The starting design is an antibody Fv set against a largely helical surface of an ANR family transcriptional regulator from Shewanella.

Target sequence: MFKTNAFNENHRYLDPAVKAAELERHGSYKSAAEFWDLARQNANTFENQAWAKHRENFCRTFGRRIELANKNKQAKRAA

Starting design: VH: QVQLVQSGAEVKKPGASVKVSCKASGYTSTFDLIHWVRQAPGQGLEWMGYIWLNFGIAKYNEKFRGKATMTSDTSASTAYMELSSLRSDDTAVYYCARMNLKYYDDAYWGQGTTVTVSS VL: DIVMTQSPSTLSASVGDRVTITCKASQDINIYLAWYQQKPGKAPKLLISDRNKLVSGVPSRFSGSGSGTEFTLTISSLQPDDFATYFCQQDYSSPLTFGQGTKLEIK

In silico complex, binder last:
Amino acid sequence: MFKTNAFNENHRYLDPAVKAAELERHGSYKSAAEFWDLARQNANTFENQAWAKHRENFCRTFGRRIELANKNKQAKRAA
Amino acid sequence: QVQLVQSGAEVKKPGASVKVSCKASGYTSTFDLIHWVRQAPGQGLEWMGYIWLNFGIAKYNEKFRGKATMTSDTSASTAYMELSSLRSDDTAVYYCARMNLKYYDDAYWGQGTTVTVSS
Amino acid sequence: DIVMTQSPSTLSASVGDRVTITCKASQDINIYLAWYQQKPGKAPKLLISDRNKLVSGVPSRFSGSGSGTEFTLTISSLQPDDFATYFCQQDYSSPLTFGQGTKLEIK
């Protein structure tokens, strides 16, 4: 998902941001977070830096919740 | 100190394939982006694409789609480019490079790999 | 594809001269323009990124300017080590593209 202020960026922000969004849509939250962090590192505007950081944090938080839920299912089946 | 070391020169016949390697040593980021650039004899520089080394995810210049295949081995910090169905006009020096990022103050280029395609 | 066009193709100059190489982009690339130096048999060497960011270790006689579609590389006082081929490269969007090069020769 692109924001209108992407016009002030180049491929170094845009390419990892697009990839992060794709990974996020496919449920690959850990990898998505890593690409959002890369996008943040390469963003030229504070708005895009903040946006990418926000998405990274979301992906890590949501990814942990899914990972914990899977561990609980595995422990329940092993019991 | 980042250093990119490429595999040695190759001489191939038309129709063959070649796989060029590019080993990143010293400091490497989890998400280092490795570009491939070629230079035919007496010609300028032509960007072929790049690969995110640790994910094996590539983006190609459309001109080279089907000709070039970029892969990586993250455990060896090595990028590969395979060229298929070689023709004489594929004769060139092939460079791998870590291009400048916003927070880096330099670029690192491999020494180049000469691929010669002749009958 | 963004076409990068350099001028002149060949430039003859003497040590001490001020030289300017021009690079034009077929569309607006903002400031995302790099300059490379290449000597025969060697890999390209990055001189300038993002229009005017001088790379560490590159002599201060090199400078870049411009925005949008027209950019210049300037060498304020040419030295013997500066005789080489120079390429501009747009770093705005894929596919990344290079200018055709400017050969700087000793007069």

Numbering runs sequentially along each chain rather than by an antibody scheme. Binder residues are labelled heavy or light, and all others belong to the target.

Heavy F31, W52 and F55 gather around the target's hydrophobic F35 and L38, while heavy Y50 and K59 make polar contacts with D15. The light chain covers the stretch from N8 to R12, where light D50 and D91 form salt bridges with R12. Every gain, loss or tie described here, like every structure, is computed rather than measured.

Q: Heavy Y50 hydrogen-bonds to target D15, and heavy K102 touches N42 and the backbone of A43. What does heavy Y50R+K102G do?

A: It underperforms in silico against the parent, meaning the best design so far. No reliable binding pose emerges, so contacts cannot explain the loss.

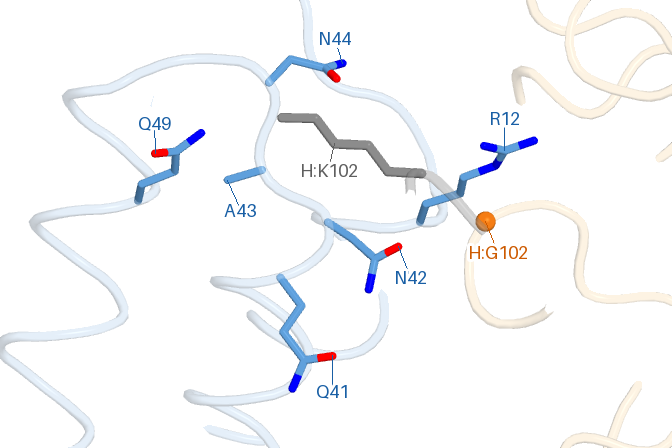
Heavy K102G, with the old side chain in gray, the new residue in orange and target residues including N42 and A43 in blue. Throughout, dashed lines are the polar contacts of just the one model drawn; the text counts only contacts that most of the models share.

Q: Light S93 only grazes target H11. How does the larger side chain of light S93Y fare?

A: The predicted effect is negative. There may be too little room for a ring, but the pose is too uncertain to tell.

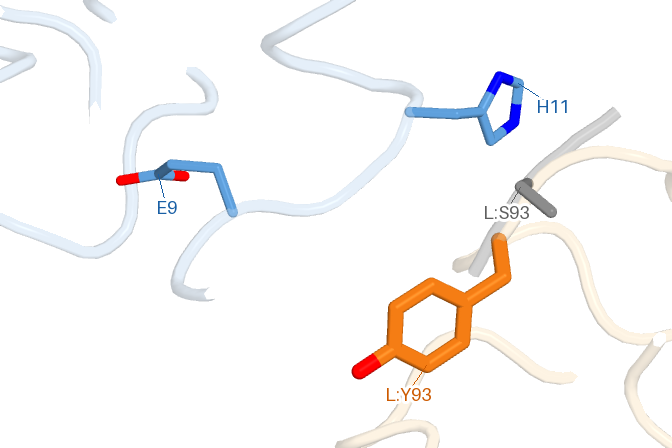
Light S93Y beside target E9 and H11.

Q: Heavy I57 rests on target K19 and F35, while light D91 bonds with N10, H11 and R12. What about heavy I57L + light D91L?

A: This design underperforms in silico and cannot be placed with confidence. Leucine cannot form a salt bridge with R12, a plausible cost, though neither mutation is tested alone.

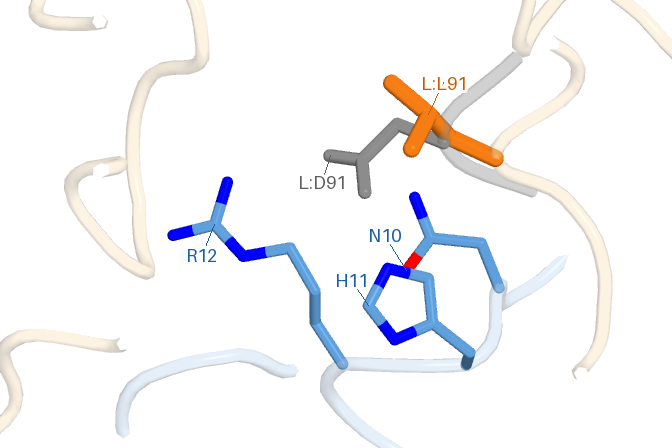
Light D91L with target N10, H11 and R12.

Q: Heavy T30 has no lasting contact, and heavy I57 lies against target K19 and F35. What follows from heavy T30M+I57D?

A: The pair outperforms in silico and becomes the parent. The pose shifts: heavy M30 settles on S31, E34 and F35, and heavy D57 forms a salt bridge with K19, despite the like charge of nearby E22. Heavy W52 and F55 also reach K19 while giving up some earlier contacts. The added packing, the charge pairing or both could be responsible.

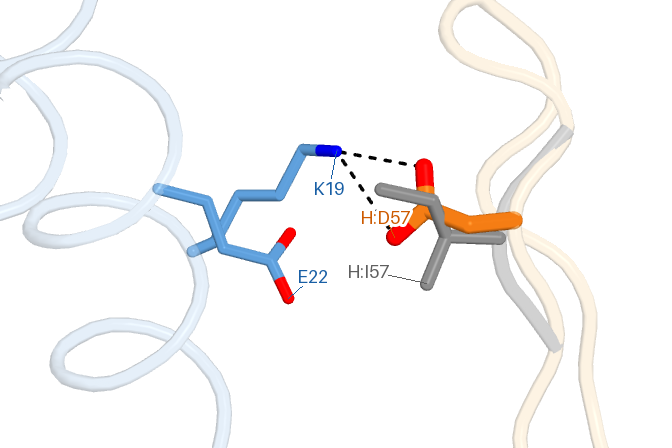
Heavy I57D near target K19 and E22, with the old binder laid onto the new pose.

Q: Heavy L101 leans on target P16. What happens with heavy L101M?

A: The predicted effect is positive, and the mutation is carried forward. Heavy M101 packs against L38, and heavy D57 and K59 gain packing on K19 and D15, respectively. The longer, unbranched side chain probably reaches the hydrophobic patch more easily.

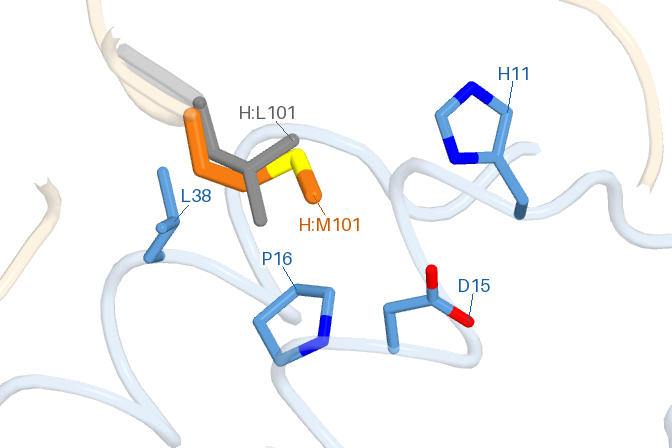
Heavy L101M among target H11, D15, P16 and L38.

Q: Heavy F31 covers target E34, F35 and L38, and heavy D57 pairs with K19. How does heavy F31Y+D57W compare?

A: It underperforms the parent in silico. In a shifted pose, heavy Y31 keeps F35 and L38, while heavy W57 lies on E22 and H26. The salt bridge is gone, and heavy F55 and M101 leave the hydrophobic patch, any of which could hurt.

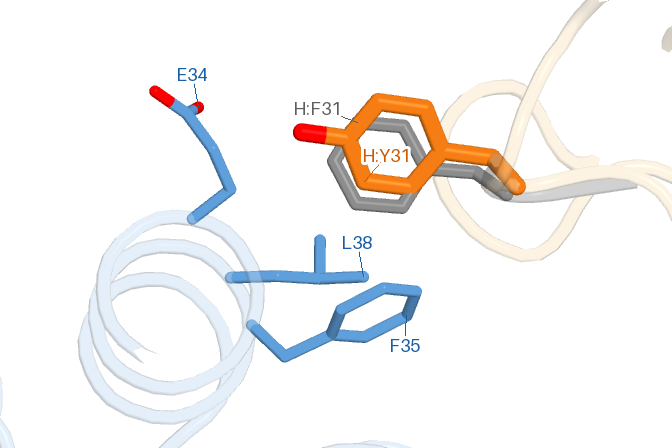
Heavy F31Y with target E34, F35 and L38.

Q: Light Y92 sits on target N10 and bonds backbone to backbone with H11. What if it and the heavy F31 ring over F35 are replaced, in heavy F31M + light Y92L?

A: The predicted effect is negative. Both new residues keep the old partners, so their direct contacts offer no explanation. Elsewhere, heavy M30 slips off F35 and heavy K102 off L38, which may contribute.

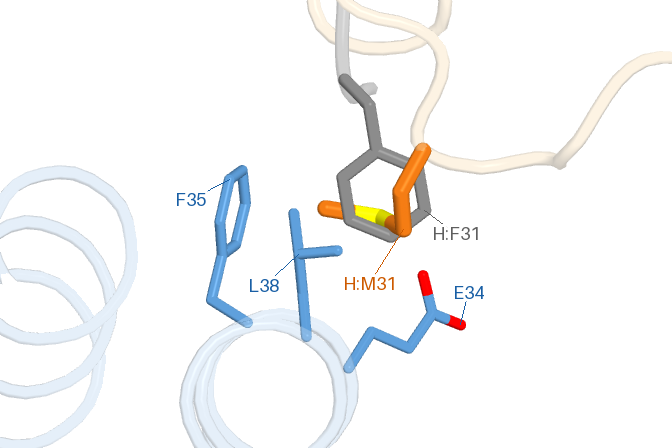
Heavy F31M with target E34, F35 and L38.

Q: Taking those same rings, over target F35 and N10, what does heavy F31M + light Y92M give?

A: It also underperforms in silico, again with the same partners retained. Flat rings may fit these surfaces better than aliphatic chains, but the shared heavy F31M could account for both results.

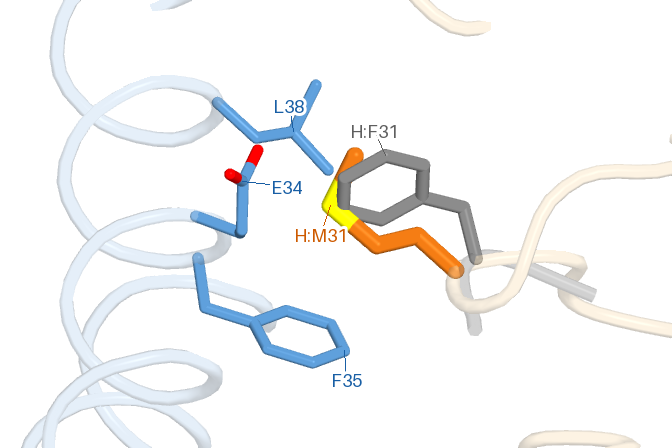
Heavy F31M beside target E34, F35 and L38.

Q: Heavy F55 contacts target K19, L23 and F35, and light D50 pairs with R12. What comes of heavy F55R + light D50W?

A: The predicted effect is strongly negative. Heavy R55 keeps F35 and hydrogen-bonds to S31 but leaves K19 and L23, and light W50 merely brushes N10. Losing both hydrophobic cover and a salt bridge is the likely cost.

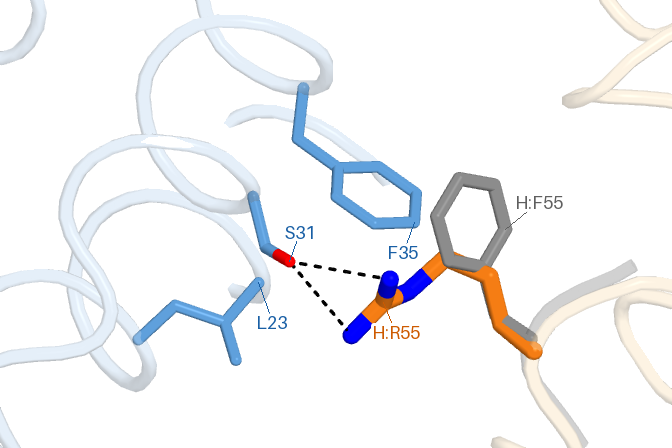
Heavy F55R near target L23, S31 and F35, with the old binder overlaid on the new pose.

Q: Heavy F31 lies across target E34, F35 and L38, while heavy Y50 hydrogen-bonds to D15. How does heavy F31W+Y50N do?

A: It underperforms by a wide margin in silico. Heavy W31 keeps the same neighbors, but heavy N50 scarcely reaches D15, and light Y92 loses its backbone bond to H11. Asparagine is probably too short, though the bulk of tryptophan may also matter.

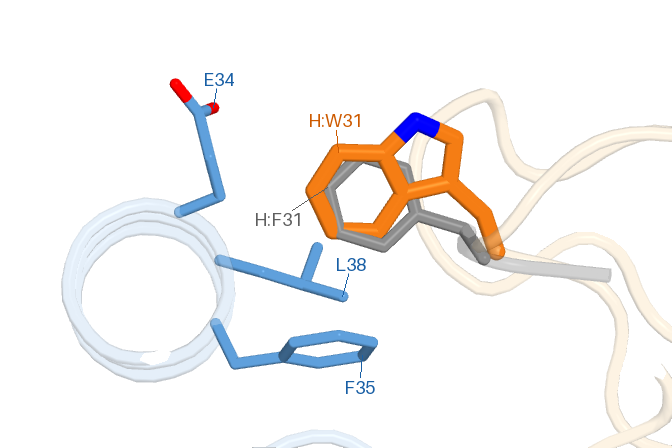
Heavy F31W with target E34, F35 and L38.

Q: In the parent, light Y32 packs against target R12. What does removing its hydroxyl with light Y32F do?

A: The predicted effect is neutral, and the parent stays. Light F32 still packs against R12, suggesting that the ring does most of the work here.

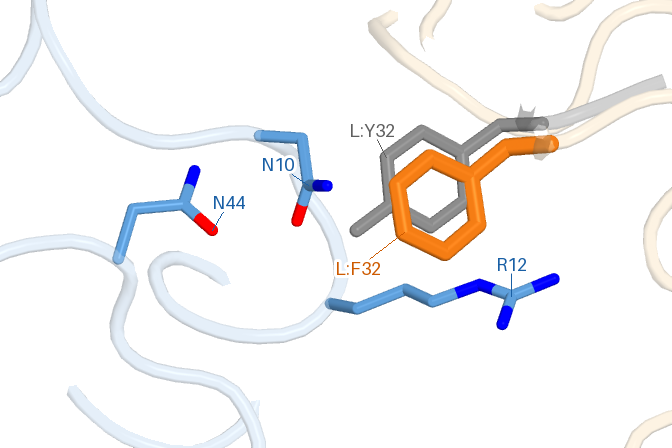
Light Y32F with target N10, R12 and N44.

Q: Heavy K102 now rests on target L38. What does heavy K102G do by itself?

A: In silico, it underperforms. Heavy G102 only skims R12 and N42, and although its neighbors gain hydrogen bonds to R12, heavy M101 loses L38. Lysine's long carbon chain probably supplies useful packing, and glycine may also loosen the loop.

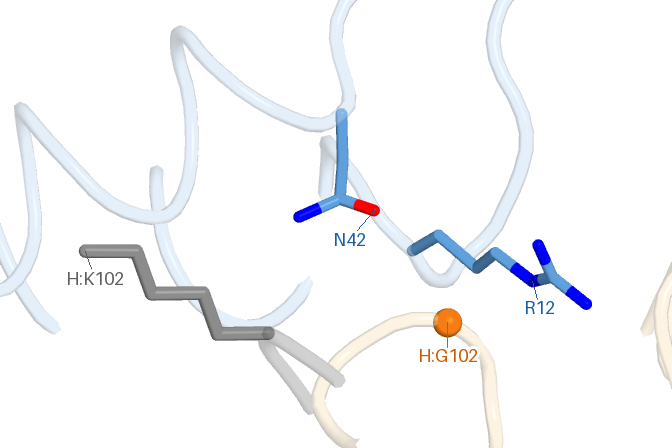
Heavy K102G near target R12 and N42, with the old binder overlaid on the new pose.

Q: What about heavy F31H, a different ring where phenylalanine meets target E34, F35 and L38?

A: The predicted effect is negative. Histidine keeps those contacts and adds a hydrogen bond to the E34 backbone, but heavy M30 loses F35 and heavy M101 loses L38. The bond apparently does not repay putting a polar ring on a greasy patch.

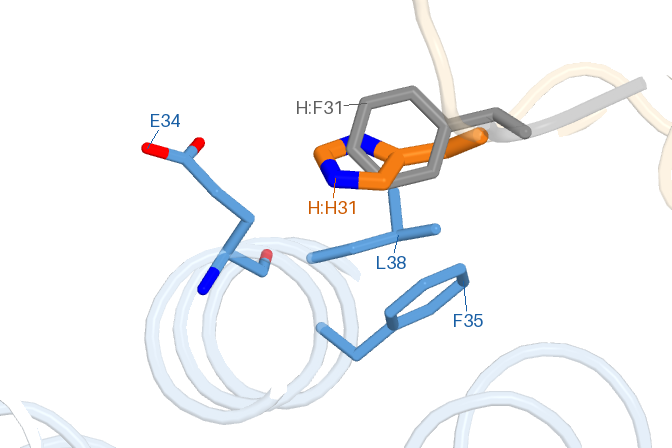
Heavy F31H with target E34, F35 and L38.

Q: Heavy F55 spans target K19, L23 and F35, and light Y32 touches R12. Where does heavy F55Q + light Y32W land?

A: This pair underperforms in silico. Heavy Q55 keeps K19 and F35 but misses L23, and light W32 trades R12 for N10 and N44. Either loss of packing could be the cause.

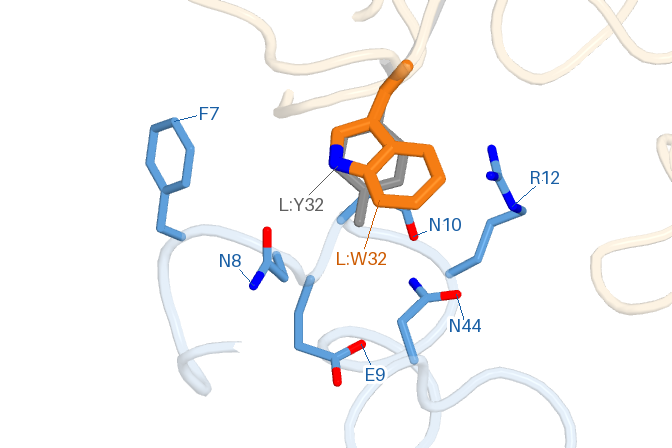
Light Y32W near target N10, R12 and N44, with the old binder overlaid on the new pose.

Q: Heavy M30 lies on target E34 and F35, and heavy K102 on L38. What is the effect of heavy M30H+K102L?

A: The prediction is sharply negative. Heavy H30 makes only glancing contact with S31 and E34, heavy L102 moves to N42, and heavy M101 leaves L38. This retreat from F35 and L38 probably explains the drop.

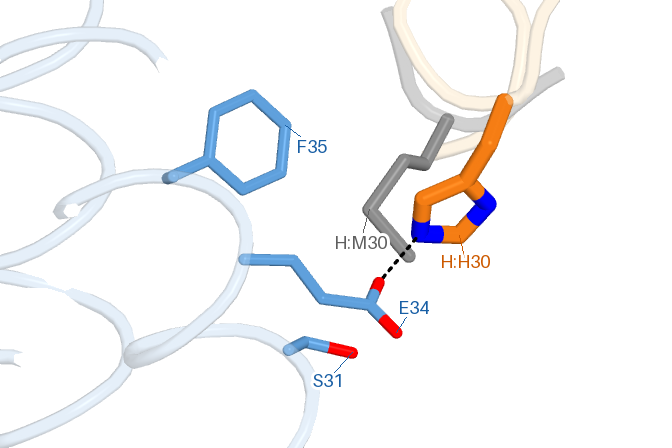
Heavy M30H with target S31, E34 and F35.

Q: Heavy F31 packs against target E34, F35 and L38, while light D91 bonds with H11 and R12. How does heavy F31E + light D91A fare?

A: It greatly underperforms in silico, with no dependable pose to inspect. Chemistry suggests that glutamate would be repelled by E34, and alanine cannot pair with R12.

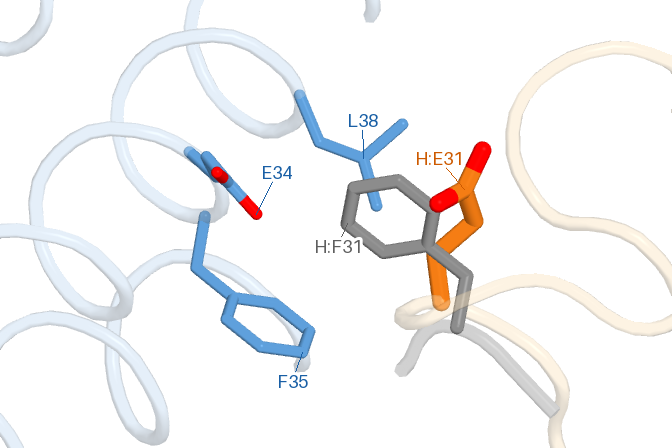
Heavy F31E with target E34, F35 and L38.

Q: Heavy K59 forms a salt bridge with target D15, and heavy F31 covers E34, F35 and L38. What does heavy F31L+K59D bring?

A: A large negative effect is predicted. Heavy L31 holds F35 and L38, but heavy D59 has no stable partner. Repulsion from D15 is a likely cause, though the lost ring may add to it.

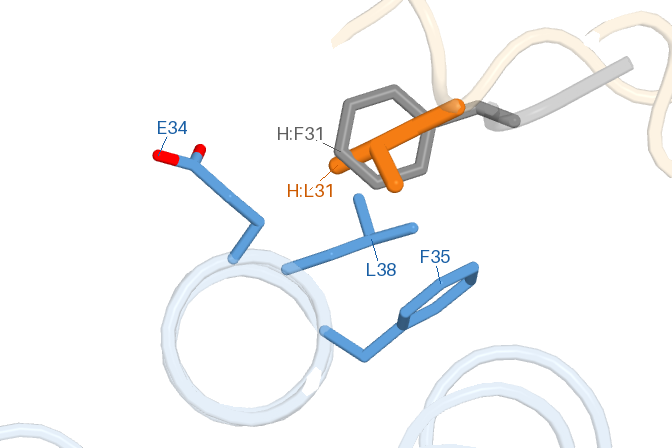
Heavy F31L with target E34, F35 and L38.

Q: Heavy Y104 touches target R12 and hydrogen-bonds to N42, while light Y92 meets N10 and the H11 backbone. What happens with heavy Y104P + light Y92F?

A: The design outperforms the parent in silico, and both mutations are kept. Heavy P104 retains R12 without the N42 bond, light F92 adds E9, and heavy M101 gains R12. Proline may steady the loop, or phenylalanine may fit more closely, but their contributions cannot be separated.

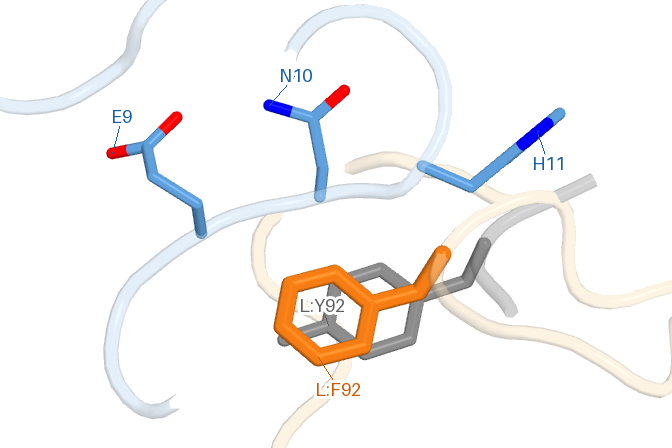
Light Y92F with target E9, N10 and H11.

The best design overall combines heavy T30M+I57D+L101M+Y104P with light Y92F. It far outperforms the start in silico, and its interface is predicted with moderate confidence.

Final design: VH: QVQLVQSGAEVKKPGASVKVSCKASGYTSMFDLIHWVRQAPGQGLEWMGYIWLNFGDAKYNEKFRGKATMTSDTSASTAYMELSSLRSDDTAVYYCARMNMKYPDDAYWGQGTTVTVSS VL: DIVMTQSPSTLSASVGDRVTITCKASQDINIYLAWYQQKPGKAPKLLISDRNKLVSGVPSRFSGSGSGTEFTLTISSLQPDDFATYFCQQDFSSPLTFGQGTKLEIK

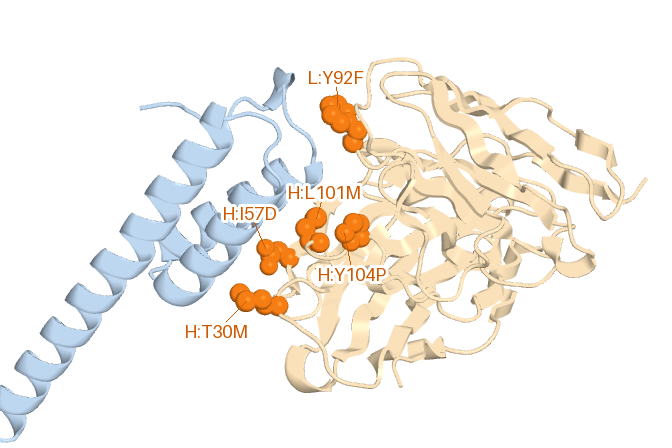
The final complex, with the target pale blue, the binder pale orange and side chains that differ from the start as orange spheres.

The predictions favor hydrophobic cover over target F35 and L38: methionine at heavy 30 and 101, phenylalanine at heavy 31 and 55, and the long chain of heavy K102, alongside the unchanged heavy W52. Single mutations support the choices at heavy 31, 101 and 102, while those at heavy 30 and 55 rest on paired changes.

Around that patch, they favor matched polar partners: heavy D57 for K19, heavy Y50 and K59 for D15, and light D50 and D91 for R12. Near target E9 to R12, they accept tyrosine or phenylalanine at light 32 and prefer light F92 together with heavy P104. Designs that put polar residues on the hydrophobic patch, cut heavy 102 down to glycine, or remove or reverse a paired charge are the ones the predictions suggest avoiding.